# Editing a minibinder against a Thiohalobacter exonuclease domain

A tryptophan on one of the target's helices marks the edge of this site, and the binder's tail gathers around its ring. The target is an exonuclease domain-containing protein from Thiohalobacter, possibly a single domain of it. Every structure and binding effect here is a model's presumably reasonable guess, and none has been measured.

Target: MDLPRFLDIEASSLGRDSYPIEIAWSTPDGEIESYLINPYQIPDWTDWDPAAEAIHGLSRRYLRDHGEDPKLVAGRIQAALAGQPVYSDAPEYDQGWLETLFRDALGVACPVRLYHIMELWFPEYHPVPEDEPVPPLTPREARLNELYSAAWDDIEGQPHRAGTDVQHRLAWYRRAQAEFGDIR

Starting binder: MLEPLKSIPPKNWLEHFRYYRQAFQRFERAAERLRESGGSSPELEREFEREDEFLRRVFAAFKEASRERN

Predicted starting complex, target first:
Amino acid sequence: MDLPRFLDIEASSLGRDSYPIEIAWSTPDGEIESYLINPYQIPDWTDWDPAAEAIHGLSRRYLRDHGEDPKLVAGRIQAALAGQPVYSDAPEYDQGWLETLFRDALGVACPVRLYHIMELWFPEYHPVPEDEPVPPLTPREARLNELYSAAWDDIEGQPHRAGTDVQHRLAWYRRAQAEFGDIR
Amino acid sequence: MLEPLKSIPPKNWLEHFRYYRQAFQRFERAAERLRESGGSSPELEREFEREDEFLRRVFAAFKEASRERN
């Protein structure tokens, strides 16, 4: 059975002028592709938050020296993910960063639509309306939450890096699938 | 800090995730109201800025909680 495609992004900041600096995703056979992005290839990509750098450990200079051309990274994303269901723990932010990448690198709209990772277990997992109290977790939600925290024990990579976070999502999915089976 | 959503404070990753998604909906409504006004209302602009700042704080707390082991 094919594994879900997970995606995670690190960015220059959480601000309106932010751009992606690292993108990782998983393939259906559980392999992980991860790319640093060189922001110096796009003149308007000058936003930088030192607090974000303190977390992910990637300097703008390091990205200049080791990051890939944004055009090439966008092309790889299009080839691997366009037309496929792709899952993110924060699709609202990640979708925006993908749109920024495709717009600024290739001049086109992003061909990838992200879904929330909870939609793997609850089709049409909708947010509770902002004017309503969030109900208590159901027993299944509570167990998924426990497995999410436990899955970090399966991971040996550095925290706060996109590839490590994607590894964690795969580990979470494997634990949940072993316990609940395939809920597609 | 802005008035919290109508929920108990989050205690774990999934509660943080659900709170973050509500904060995002709130932000989107503020953005929509500002767009519908043609961007000419100082009060709507201030509301948008407050909701954006609130959303960023909630998102940061969610990401921190997502990496905690329990």

The binder has 70 residues and two helices. The first lies along the target's M118 and its loop from Y125 to L137. The second runs past the target's L14, Y93 and D89 toward that tryptophan, W152. Each step applies replacements to the working design, the best so far, and is judged against it.

## Step 1: E15M

E15, on the binder's first helix, rests against the target's L137. With methionine there, predicted affinity decreases.

M15 touches both L137 and V134 of the target, but the binder's S7 loses its packing and backbone hydrogen bond with V134. The added hydrophobic contact may not repay that loss, and E15 stays.

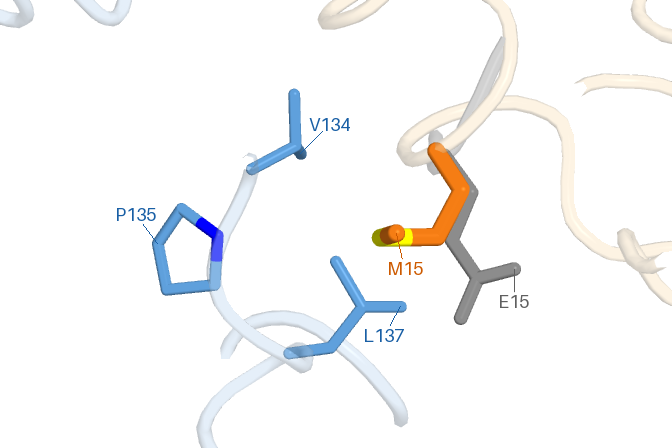
E15M beside the target's V134, P135 and L137, with the old side chain gray, the new one orange and target residues blue. Throughout, dashed lines are the polar contacts of just the one model drawn; the description keeps to bonds found in a majority of the models.

## Step 2: S7G + L14E + R21A

The binder's loop residue S7 holds the target's V134, and its L14 packs among M118, L137, E141 and N145. Its R21 forms a salt bridge with the target's E92 and contacts H116 and P127. Predicted affinity decreases sharply, so the set is dropped.

G7 has no steady contact, and A21 keeps only the target's P127. E14 gains a hydrogen bond to the target's Y125 but brings negative charge close to E141. Repulsion in a partly hydrophobic patch is a plausible cost, though the replacements cannot be judged separately.

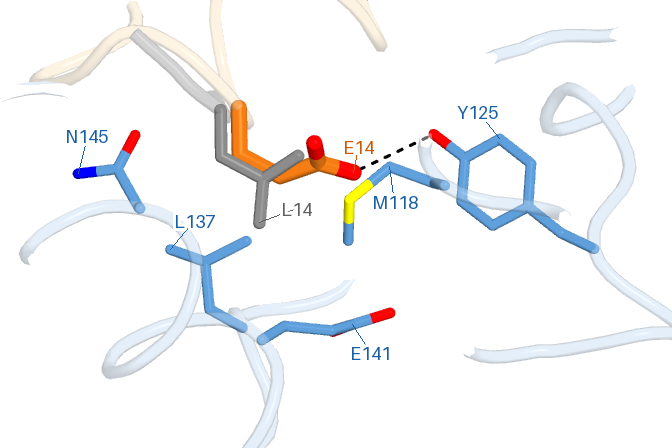
L14E among the target's M118, Y125, L137, E141 and N145.

## Step 3: E15Q + R18V + R67Y

Binder E15 touches the target's L137, while R18 lies on V134 and L137, bonds to the P135 backbone and pairs with E141. Ending the second helix, R67 contacts the target's W152 and H160 and pairs with D165. Predicted affinity is essentially unchanged, and the working design stands.

Q15 adds the target's V134, and V18 trades its polar links for packing on V128 and V134. Y67 lies against the target's W152 and P159 and hydrogen-bonds to D165 and the H160 backbone. Gains and losses may cancel, or all may be small.

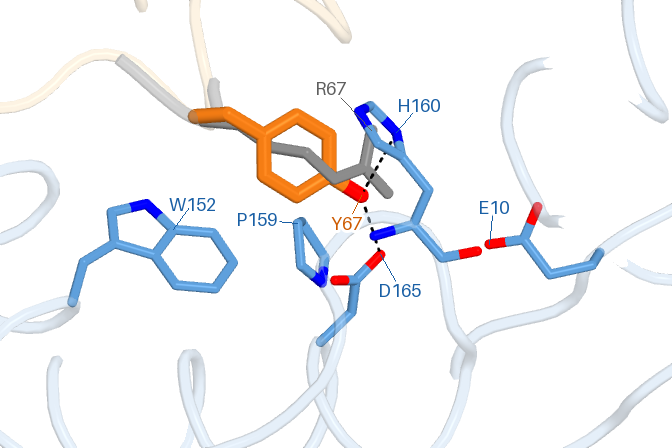
R67Y with the target's W152, P159, H160 and D165.

## Step 4: N12H + R21K + S66N

In the binder, N12 touches the target's N145, R21 reaches E92, H116 and P127, and S66 sits against Y148 with a backbone hydrogen bond to W152. This combination is expected to hurt badly and is discarded.

The model cannot place the variant reliably, so contacts offer no explanation. Lysine preserves the charge at position 21, but that alone does not preserve the complex.

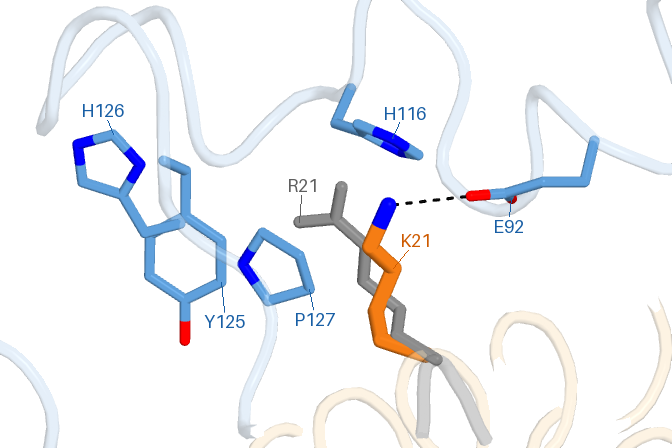
R21K near the target's E92, H116, Y125 and P127.

## Step 5: F17L + R21H + F48E

Binder F17 packs against the target's M118 and Y125, one helical turn from R21 and its salt bridge to E92. F48, on the second helix, only grazes the target's R16. A large decrease in predicted affinity rules out the variant.

Again no dependable binding arrangement emerges, leaving it unclear which replacement is responsible.

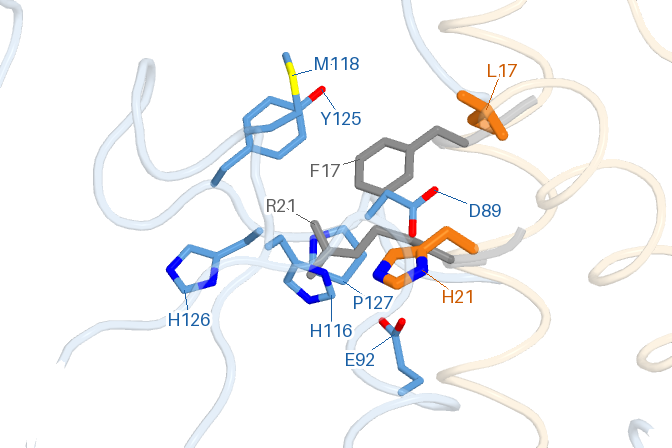
R21H and F17L laid onto the earlier design's pose, near the target's E92, H116, M118 and Y125.

## Step 6: L14H + F17R + F59H

The binder's L14 and F17 share the target's M118, while F59 covers the target's L14, A90 and Y93. Together the replacements are expected to hurt severely, and none is kept.

The binder shifts position. H14 moves to the target's Y125 and V128, R17 pairs with E92, and H59 loses A90. Making these hydrophobic anchors polar probably undermines the original fit, despite the new salt bridge.

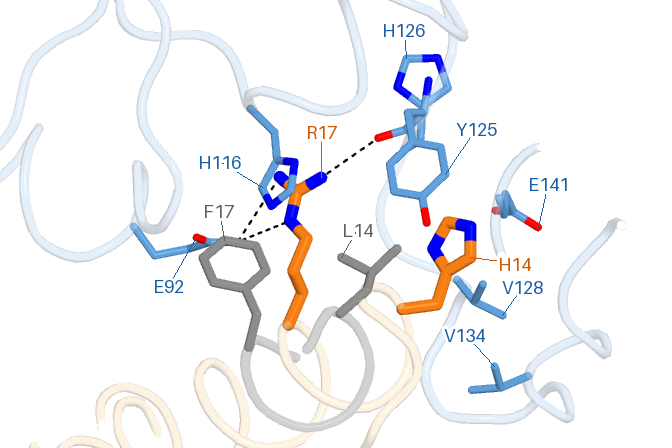
L14H and F17R near the target's E92, H116, Y125 and V128, with the old binder laid onto the new pose.

## Step 7: R21M

Here only binder R21 changes, the residue that pairs with the target's E92 and hydrogen-bonds to H116. Predicted affinity holds about level, so arginine remains.

M21 lacks both polar links but packs against the target's E92 and P127, and binder Q25 gains a hydrogen bond to the V128 backbone. The salt bridge thus appears dispensable, which cautions against blaming position 21 alone for steps 2, 4 and 5.

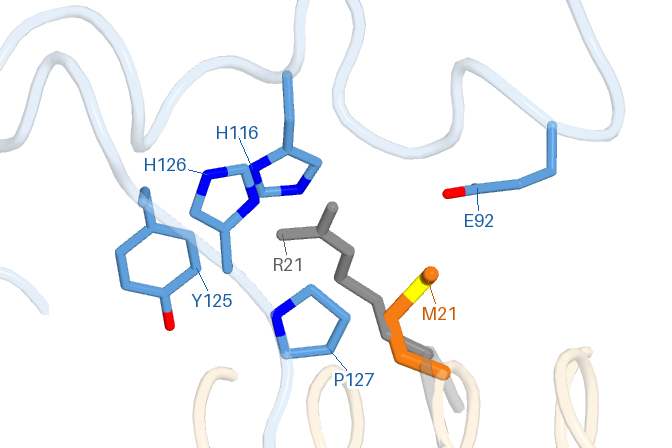
R21M beside the target's E92, H116 and P127.

## Step 8: F62L

F62, on the binder's second helix, lies against the target's D89. Leucine is expected to hurt, and the working design keeps phenylalanine.

L62 makes no steady target contact. Although both residues are hydrophobic, the shorter one apparently cannot span the gap that the ring fills.

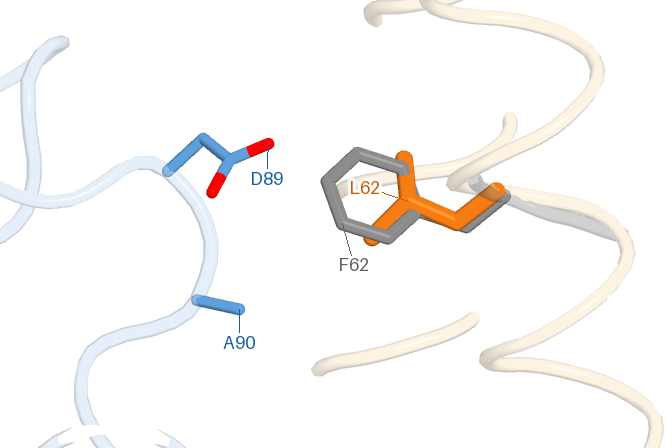
F62L near the target's D89 and A90.

## Step 9: Q22R + S66R + R67K

Binder Q22 touches the target's V128, E130 and V134 and bonds to the backbones of P129 and E132. S66 sits by the target's Y148 and W152, and R67 by W152, H160 and D165. The set is rejected after a steep decrease in predicted affinity.

R22 keeps the backbone bonds but leaves the valines, and K67 loses the hydrogen bond to the target's H160. R66 forms salt bridges with the target's D8, D89 and D165, yet approaches the positive R169. Lost packing and repulsion may outweigh the new pairings.

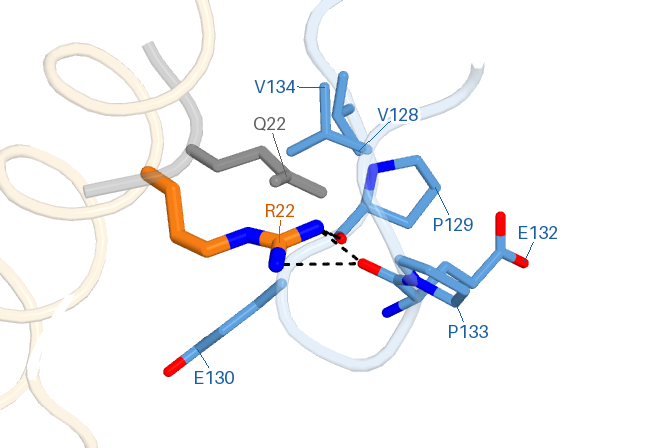
Q22R along the target's V128, P129, E130, E132 and V134.

## Step 10: R50E + R56Q + R67Y

All these arginines are on the binder's second helix. R50 has no steady target contact, R56 touches the target's L14, and R67 meets W152, H160 and D165. Predicted affinity increases, and the variant becomes the working design.

E50 remains out of contact, and Q56 still touches the target's L14. Y67 repeats its step 3 arrangement, with a ring suited to the target's W152 and P159 and hydrogen bonds to H160 and D165. Tyrosine is a plausible contributor, but it is never tested alone, and the binder's reduced positive charge could also matter.

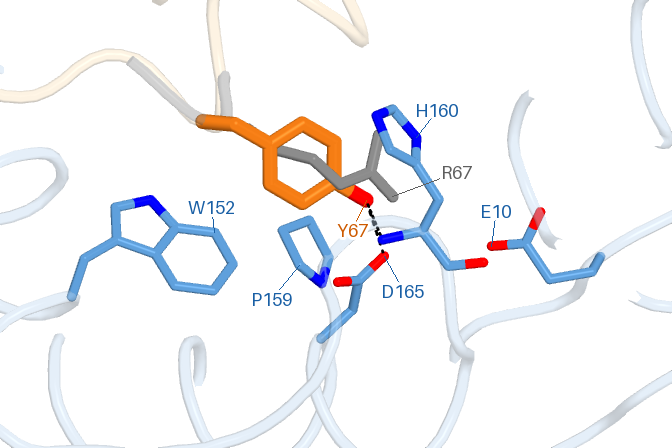
R67Y among the target's W152, P159, H160 and D165.

## Step 11: W13F + D52E + E68G

The binder's W13 nestles among the target's I117, M118, N145 and Y148. D52 brushes the target's R16, and the backbone of E68 bonds to S149. These replacements are expected to hurt greatly and are left behind.

F13 retains the target's Y148 and a backbone bond to N145 but loses I117 and M118. E52 makes only glancing contact, and G68 loses its hydrogen bond. An underfilled pocket is a likely cost, possibly alongside a floppier tail.

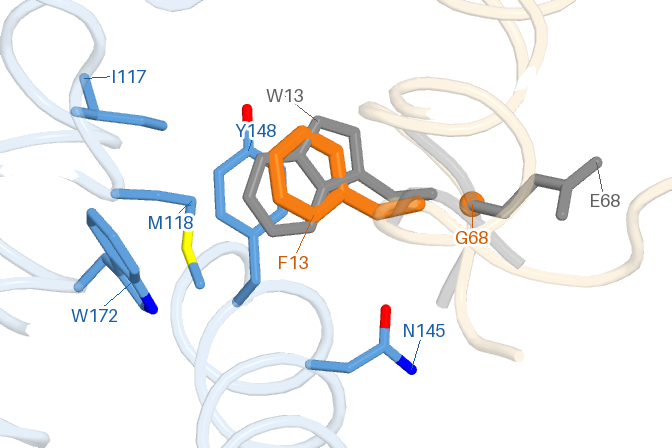
W13F and E68G, with the target's I117, M118, N145, Y148 and W172.

## Step 12: Y20R

Y20, on the binder's first helix, packs against the target's E92 and Y93 and hydrogen-bonds to E92. With arginine, predicted affinity decreases substantially, so tyrosine stays.

R20 pairs with the target's E92 and bonds to the D89 backbone, but leaves Y93. Meanwhile binder R21 loses its own bridge to E92. The change seems to sacrifice aromatic packing merely to relocate a salt bridge.

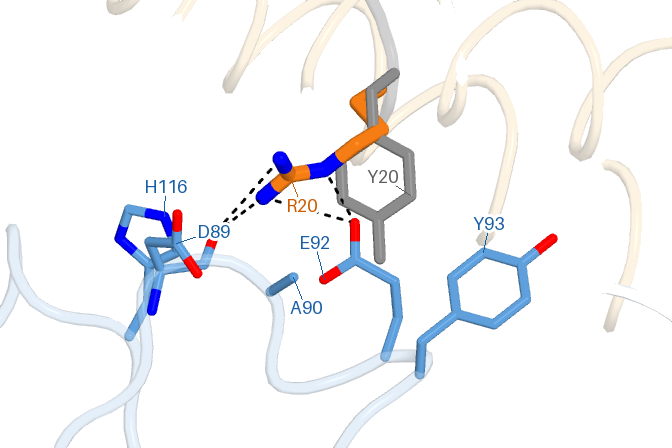
Y20R near the target's D89, A90, E92 and Y93.

## Step 13: F17M

In the working design, binder F17 rests on the target's H116 and Y125. Methionine is expected to help, and it is carried forward.

M17 keeps the same partners, so its own contacts do not explain the gain. Nearby, binder Y20 gains packing on the target's A90, and R21 on E92 and H116, though some other contacts lapse. A flexible, unbranched side chain may let these neighbors settle closer.

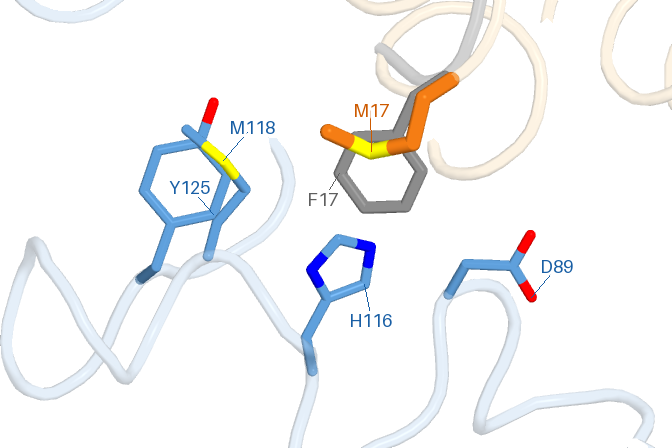
F17M with the target's D89, H116, M118 and Y125.

## Step 14: Y20F + Q56W + F59M

Binder Y20 now covers the target's A90, E92 and Y93, still hydrogen-bonding to E92. Q56 touches the target's L14, and F59 spans L14, A90 and Y93. Predicted affinity decreases drastically, and the working design is retained.

No trustworthy placement is found. Removing a hydroxyl, adding bulk and losing a ring all affect the same patch, but their individual costs are unknown.

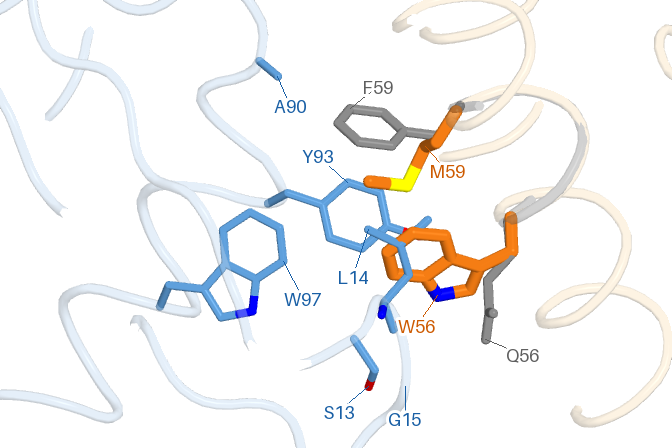
Q56W and F59M laid onto the earlier design's pose, near the target's L14, A90, Y93 and W97.

## Step 15: L14I + L55I + F62I

The binder's L14 sits among the target's M118, L137, E141 and N145, while L55 touches Y93 and F62 touches D89. The isoleucines are expected to hurt considerably and are not adopted.

I14 keeps its partners and adds the target's L144. However, I55 scarcely reaches Y93, I62 loses steady contact, and binder Y20 loses its hydrogen bond to E92. As in step 8, insufficient reach at position 62 probably contributes.

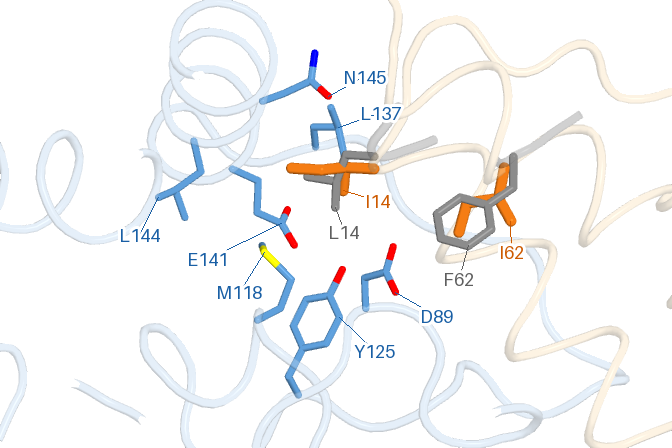
L14I and F62I, with the target's D89, M118, L137, E141, L144 and N145.

## What this target wants

The best design comes from step 13 and carries F17M + R50E + R56Q + R67Y. Its interface is modelled confidently, and its predicted affinity exceeds that of the starting binder.

Final binder: MLEPLKSIPPKNWLEHMRYYRQAFQRFERAAERLRESGGSSPELEREFEEEDEFLQRVFAAFKEASYERN

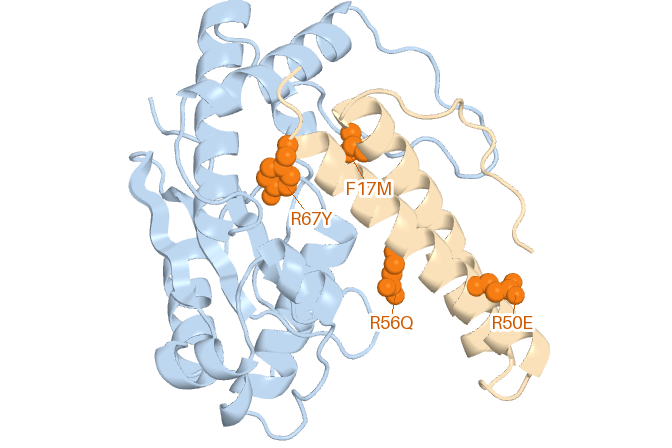
The final complex, with the target pale blue, the binder pale orange and side chains that differ from the start as orange spheres.

Single replacements give the clearest guidance. The predictions favor methionine over phenylalanine at binder position 17, against the target's H116 and Y125. They favor tyrosine at 20 over the target's E92 and Y93, phenylalanine at 62 to reach D89, and glutamate over methionine at 15. Position 21 accepts arginine or methionine.

Evidence from combined replacements is less certain. It supports a large ring at binder position 13 for the target's I117 and Y148, and hydrophobic residues at 14 beside M118 and at 55 and 59 beside Y93. It also supports Q22 along the target's loop, a small residue at 66, and Y67 against the target's W152, accompanied by E50 and Q56.

The predictions argue against shrinking the rings at binder positions 13 and 62, making hydrophobic anchors polar, or adding like charge near the target's E141 or R169. Although the site is rich in acidic residues, they generally favor preserving close packing over trading it for new salt bridges.